Editing a minibinder against a Streptomyces Wbl-type protein

The target is a 4Fe-4S Wbl-type domain-containing protein from Streptomyces.

Target sequence: MSRRAPYPRLTGTEPCRADPELFFSTKEDDRKEAQLLCGPCPAREQCLAWALDNPSKTHYGVWAGTTRNDRNRLRREFRAAAKESA

Starting binder sequence: HRRILKKQASIKANKVIMQYADSEEEADLIDKGNKRLLKKPDKEIEEFLAMSDRDFANALIELAQ

Folding the sequences together gives this model.
Amino acid sequence: MSRRAPYPRLTGTEPCRADPELFFSTKEDDRKEAQLLCGPCPAREQCLAWALDNPSKTHYGVWAGTTRNDRNRLRREFRAAAKESA
Amino acid sequence: HRRILKKQASIKANKVIMQYADSEEEADLIDKGNKRLLKKPDKEIEEFLAMSDRDFANALIELAQ
Repeated sequence: MSRRAPYPRLTGTEPCRADPELFFSTKEDDRKEAQLLCGPCPAREQCLAWALDNPSKTHYGVWAGTTRNDRNRLRREFRAAAKESA
Repeated sequence: HRRILKKQASIKANKVIMQYADSEEEADLIDKGNKRLLKKPDKEIEEFLAMSDRDFANALIELAQ
């Protein structure tokens, strides 16, 4: 039985809300900065779990310090792990 | 040209979810509205993309309902 990750509990002061353009930039320096800003976010783990469960809503941009490629890799790893344990 | 418009709409939809959604319900409405927008004529997609981020988010929520 699978469970969907709940939406992260946000305060409204997160850096991604203050400067979403940084988190959706294609420039490498901006992407690295966005990833670093997610490090101290208290909602980071919830945000990652939710993003992995909601690919259409989070396909683009940096979420929880992860790029699209990171999230695609993580989803593949989770699918492989789930098959092994079944 | 249409493929580019659909990508731009989806990028902007993801951005306004990050920027404005305070609940799963709001995120779902924005996502649903974008899926409906992607089925609209190119001209309508262009009109949505010309909106401010806030207006775009609100228009998608309205389109979803």

The structures and binding effects described here, however reasonable they look, are computed and not measured.

The first design makes the edit A57M in the binder's fourth helix, where the alanine has no lasting contact with the target. Predicted binding is essentially unchanged. The methionine finds no partner either, which probably explains why. Elsewhere, binder D31 gains a salt bridge to target K57 and binder D28 stops packing against that lysine. The starting sequence remains the working design.

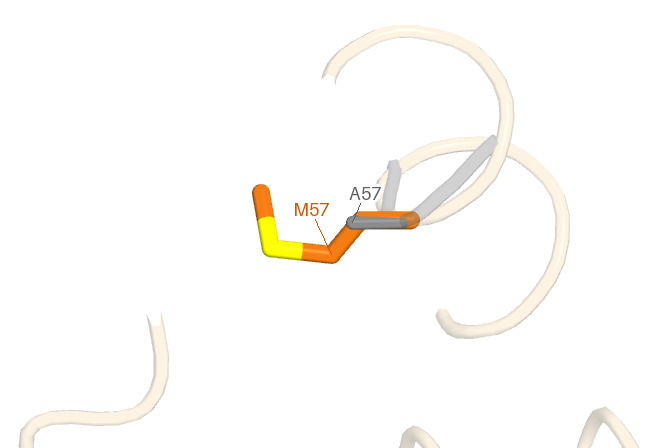
A57M, with no target residue near enough to draw; close-ups show the old side chain in gray, the new in orange and target residues in blue. The close-ups each come from a single predicted structure, whose polar contacts are dashed; the text goes by what most predictions agree on, which may be fewer bonds.

Next comes I11K, replacing a first-helix isoleucine that rests against target Y60. The design performs about the same in silico and is not kept. The lysine still lies against Y60, and also packs on target F24 and hydrogen bonds to its backbone. Its long aliphatic stem can plausibly stand in for isoleucine, but the extra contacts bring no evident gain.

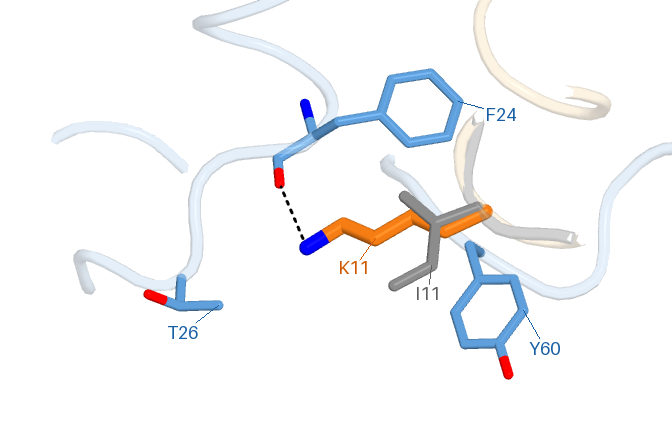
I11K with target F24, T26 and Y60.

N14H alters a well-connected residue in the same helix. The asparagine packs against target F24, K57, T58 and Y60 and hydrogen bonds to the target backbone at S56, K57, H59 and Y60. Binding is predicted to stay level, so N14 stays. Histidine keeps the packing, extends it to target H59, and retains the backbone bonds except the one to Y60. Binder D28 loses its packing on target K57, and binder D31 its bond to target S56. The ring nitrogens seem able to do much of the amide's job.

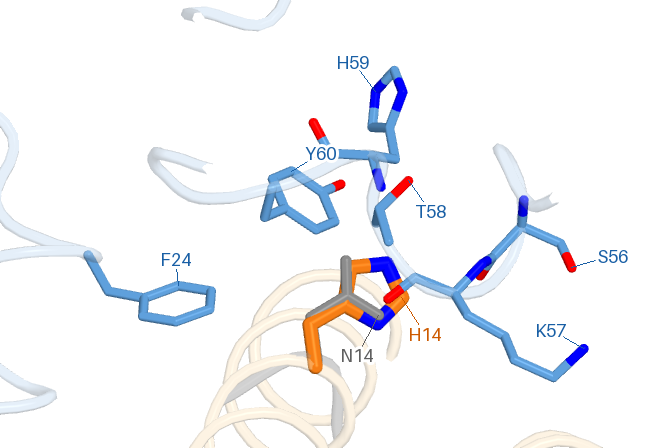
N14H with target F24, S56, K57, T58, H59 and Y60.

In K7E+A59G, the first-helix lysine lies against target Y60, while the fourth-helix alanine has no regular partner. The pair makes no real difference in silico and is dropped. Glutamate packs on Y60 as lysine did, and the glycine stays out of the interface. That the contact survives a charge reversal suggests it depends on the side chain's carbon stem.

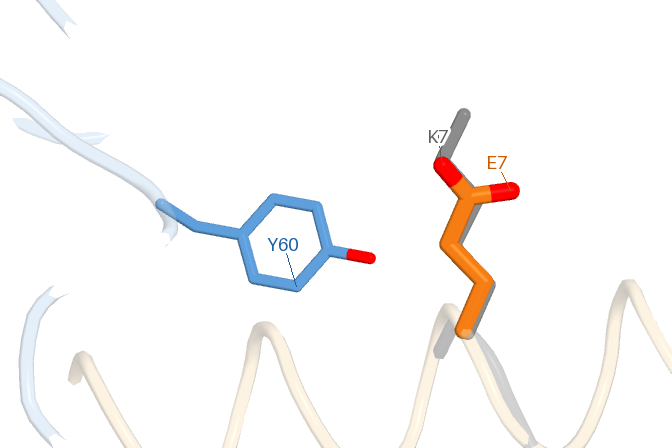
K7E with target Y60.

I17N+D28Y changes two binder residues that meet target K57. I17 packs against it from the first helix, and D28, from the second, adds both packing and a salt bridge. This design is predicted to bind far worse and is discarded. It has no reliable placement on the target, so its contacts cannot be read. Taking away both a hydrophobic neighbor and a countercharge may leave K57 poorly accommodated, though the blame cannot be divided between the edits.

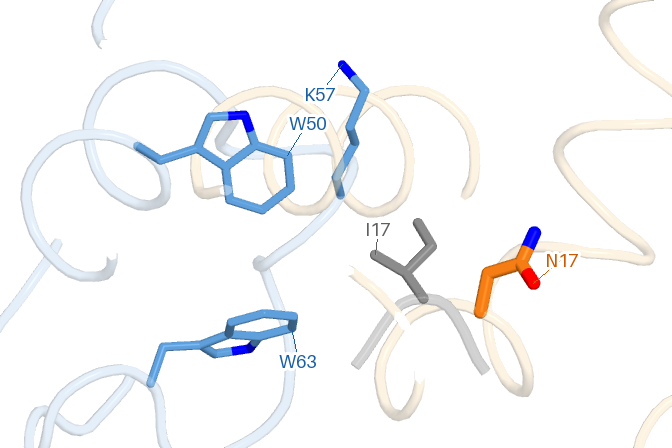
I17N, with the variant overlaid on the earlier design's pose, beside target W50, K57 and W63.

A27W puts a large ring in the second helix, where alanine sits against target W50 and K57. It underperforms in silico, and the alanine stays. The binder no longer docks convincingly. My inference is that the helix approaches the target so closely here that a methyl group fits and an indole does not.

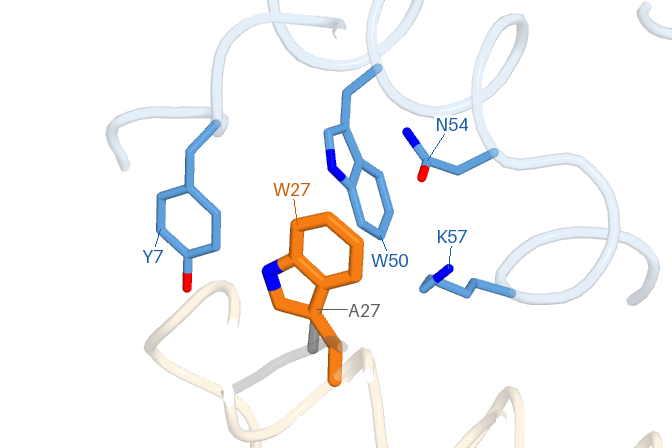
A27W with target Y7, W50, N54 and K57.

Two positions along, L29K replaces a leucine that makes no consistent target contact. Predicted binding holds steady, and the edit is not adopted. The lysine is equally uninvolved, so this position appears to matter little to the interface.

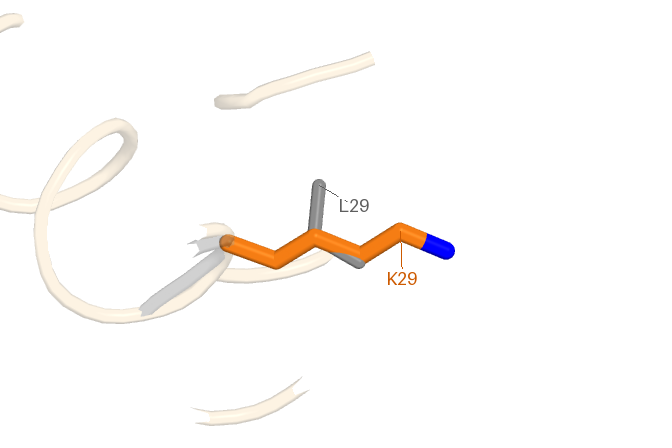
L29K, with no target residue in drawing range.

M18I+D22I edits the first helix and the loop after it. Binder M18 nestles among target C16, F23, F24 and W63, with its backbone hydrogen bonded to target R17, and binder D22 forms a salt bridge with that arginine. The design is predicted to bind worse and is set aside. No trustworthy pose emerges. A short, branched isoleucine may not reach into the aromatic pocket as flexible methionine does, and the other isoleucine cannot pair with a charge. Either or both could be responsible.

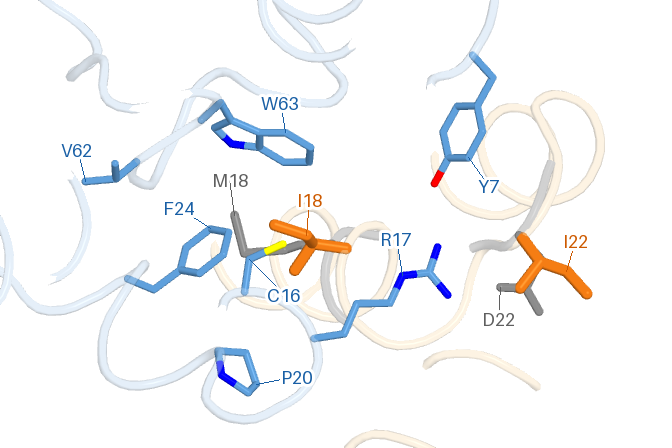
M18I+D22I with target Y7, C16, R17, P20, F24, V62 and W63.

E24D shortens a second-helix glutamate that forms a salt bridge with target R4 and leans on target Y7. The result in silico is a tie, and the working design is unchanged. Aspartate gives up R4 but still packs on Y7, and it hydrogen bonds to the Y7 backbone and to target W50. Binder A21 also settles against Y7, while binder D28 loses its packing on target K57. The new bonds may simply offset the lost ion pair.

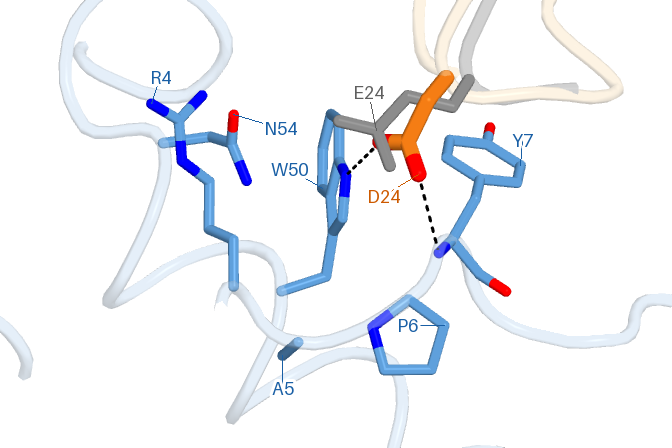
E24D with target R4, A5, P6, Y7, W50 and N54.

Q19A+E24Q combines another change to that glutamate, the partner of target R4 and Y7, with trimming a first-helix glutamine that touches target P20. It outperforms the starting sequence in silico and becomes the working design. A19 still packs on P20, and its backbone now hydrogen bonds to target R17. Q24 leaves R4 and Y7, packing on target W50 and hydrogen bonding to both W50 and target N54. Binder M18 also reaches P20, and binder D31 gains a salt bridge to target K57. The smaller residue may let the helix sit closer, while an amide, which both donates and accepts hydrogen bonds, may suit W50 and N54. Neither edit can be credited alone.

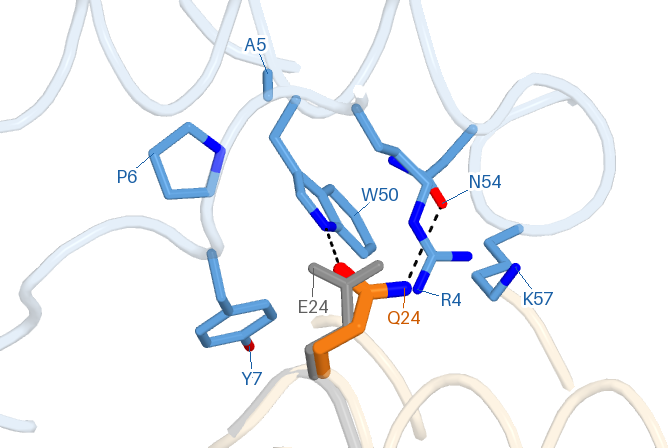
E24Q with target R4, A5, P6, Y7, W50, N54 and K57.

On this new background, I11V shortens the isoleucine resting on target Y60. The design is predicted to bind about as well, and I11 is retained. Valine makes the same contact. Together with the earlier lysine result, this suggests that a modest nonpolar surface is enough here.

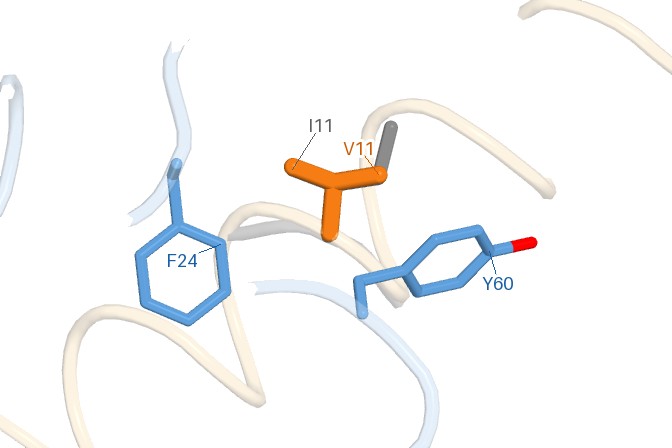
I11V with target F24 and Y60.

A27W returns, now in the presence of A19 and Q24, again replacing the alanine that lies against target W50 and K57. It underperforms the working design by a wide margin in silico and is rejected. Once more the model cannot place the binder with confidence. A loss on both backgrounds strengthens the inference that there is too little room for a bulky ring.

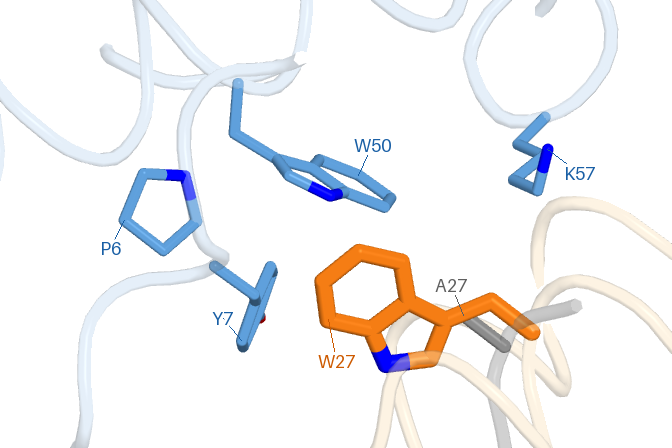
A27W with target P6, Y7, W50 and K57.

D31N removes the charge from a second-helix aspartate that hydrogen bonds to target S56 and meets target K57 through packing and a salt bridge. Little changes in silico, and the edit is left behind. Asparagine preserves the hydrogen bond and the packing without the ion pair, so that charge looks dispensable, perhaps because binder D28 also pairs with K57.

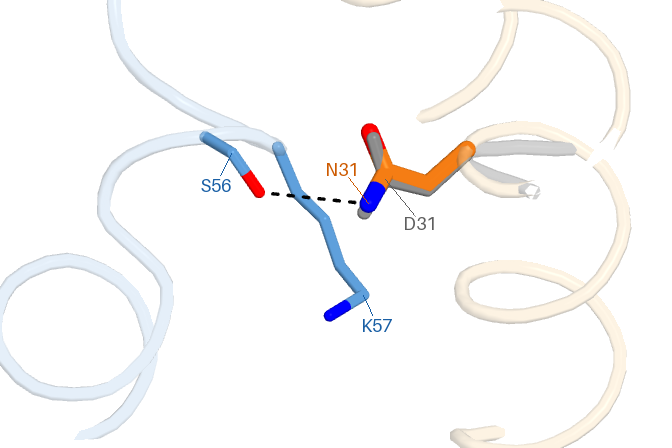
D31N with target S56 and K57.

E25R reverses the charge of a second-helix glutamate that has no persistent contact with the target. The design is predicted to bind better, and R25 joins the working design. The arginine has no steady partner either, so the contacts do not explain the gain. It might ease repulsion within this acidic stretch of the binder, but that is conjecture.

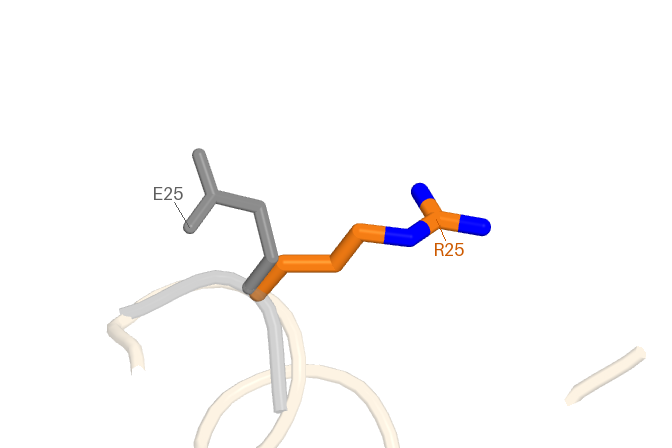
E25R, with no target residue close enough to show.

Back in the first helix, K15H replaces a lysine that packs against target E21 and F24 and forms a salt bridge with E21. It underperforms in silico, so the lysine is kept. Histidine touches both residues and target P20 as well, but the salt bridge is gone. Being shorter and mostly uncharged at neutral pH, it is probably a poor partner for the glutamate, and the added packing does not seem to compensate.

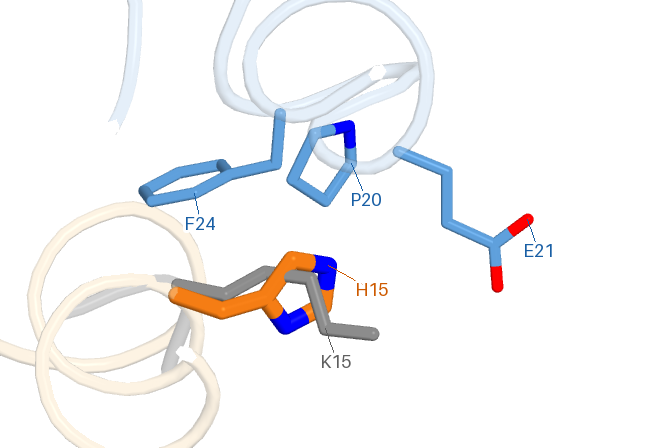
K15H with target P20, E21 and F24.

A19Q+Y20W restores the original glutamine and enlarges its neighbor at the end of the first helix. Binder A19 packs on target P20 and bonds to target R17 through its backbone, while binder Y20 only grazes R17. This design is predicted to bind worse and goes no further. Q19 keeps the P20 contact but loses the backbone bond, binder M18 slips off P20, and W20 is as marginal as the tyrosine was. Two contacts that arrived with A19 thus leave with it, which fits a preference for a small residue there, although the tryptophan may contribute to the loss.

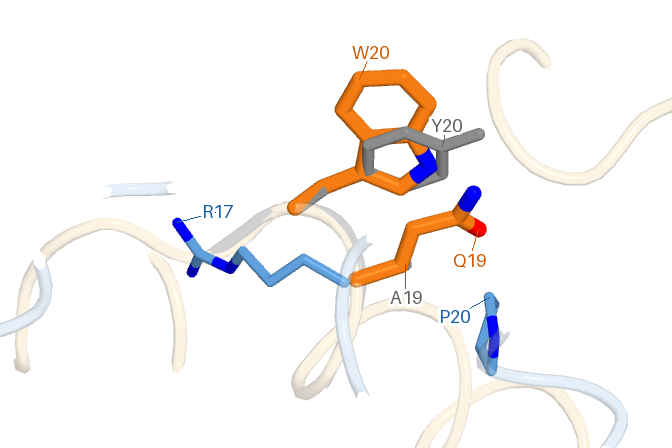
A19Q+Y20W with target R17 and P20.

K6M swaps a lysine early in the first helix, one with no regular target partner. The design outperforms the working design in silico and takes its place. Methionine also stays clear of the target, leaving the improvement unexplained by contacts. An effect on the binder's own fold is possible.

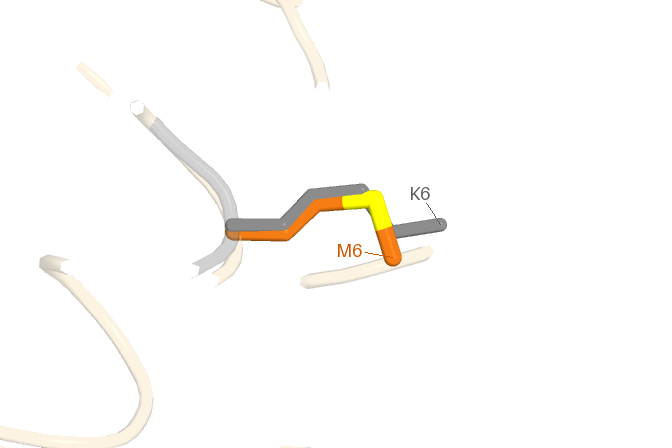
K6M, with no target residue nearby to draw.

In the third helix, I45M changes an isoleucine that makes no sustained contact with the target. Predicted binding is much the same, and I45 stays. The methionine remains outside the interface, where one hydrophobic residue apparently serves as well as the other.

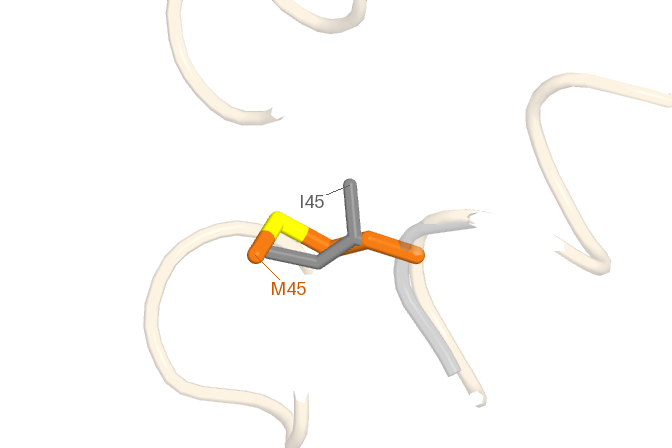
I45M, with no target residue within drawing distance.

D22G removes the loop side chain that forms a salt bridge with target R17. The design draws level with the working design in silico and is not carried forward. Glycine only brushes target Y7 and R17, so the salt bridge appears expendable. That makes its loss a less likely explanation for the M18I+D22I result and casts suspicion on M18I, though isoleucine could strain the loop in a way glycine does not.

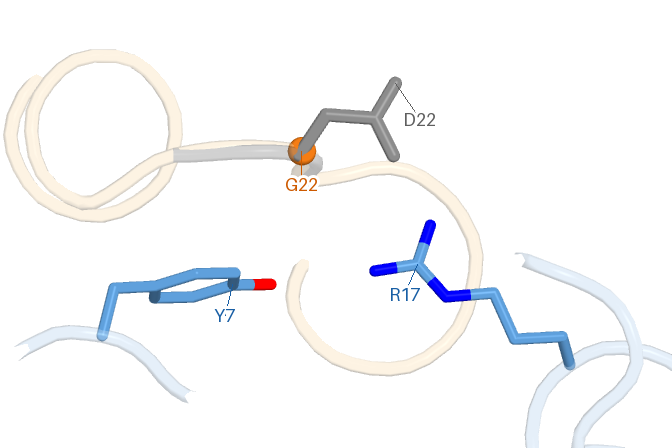
D22G with target Y7 and R17.

The best design overall carries K6M+Q19A+E24Q+E25R. It is predicted to bind far better than the starting binder, and its interface is modelled with confidence.

Final binder sequence: HRRILMKQASIKANKVIMAYADSQREADLIDKGNKRLLKKPDKEIEEFLAMSDRDFANALIELAQ

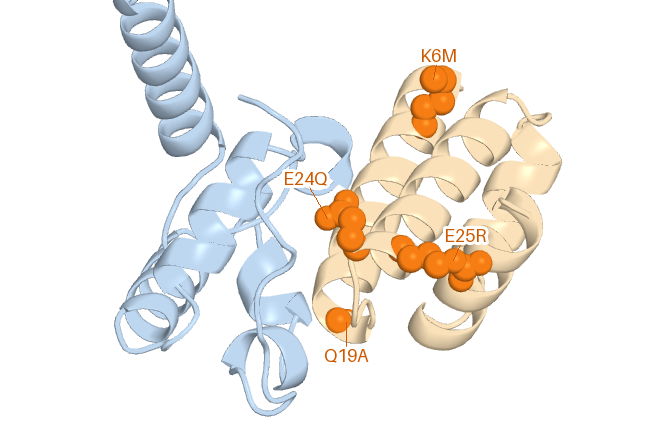
The final complex, with the target in pale blue, the binder in pale orange and the side chains that differ from the start as orange spheres.

The predictions favor a binder that engages this target through its first two helices. On the first, they favor methionine at 18, filling the pocket of target C16, P20, F23, F24 and W63, and asparagine or histidine at 14, bonding to the target backbone from S56 onward. Position 15 appears to need a long, positive side chain for target E21, and position 19 seems best kept small beside target P20. Positions 7 and 11 tolerate several side chains against target Y60. On the second helix, the predictions favor alanine at 27, glutamine at 24 for target W50 and N54 (together with A19), and a hydrogen-bonding residue at 31 for target S56. Binder I17 and D28 are best left flanking target K57, whereas the charges at 22 and 31 each look optional. M6 and R25 help in silico without any lasting target contact. The changes to avoid are a bulky ring at 27, loss of the charge at 15, and the pairs I17N+D28Y, M18I+D22I and A19Q+Y20W.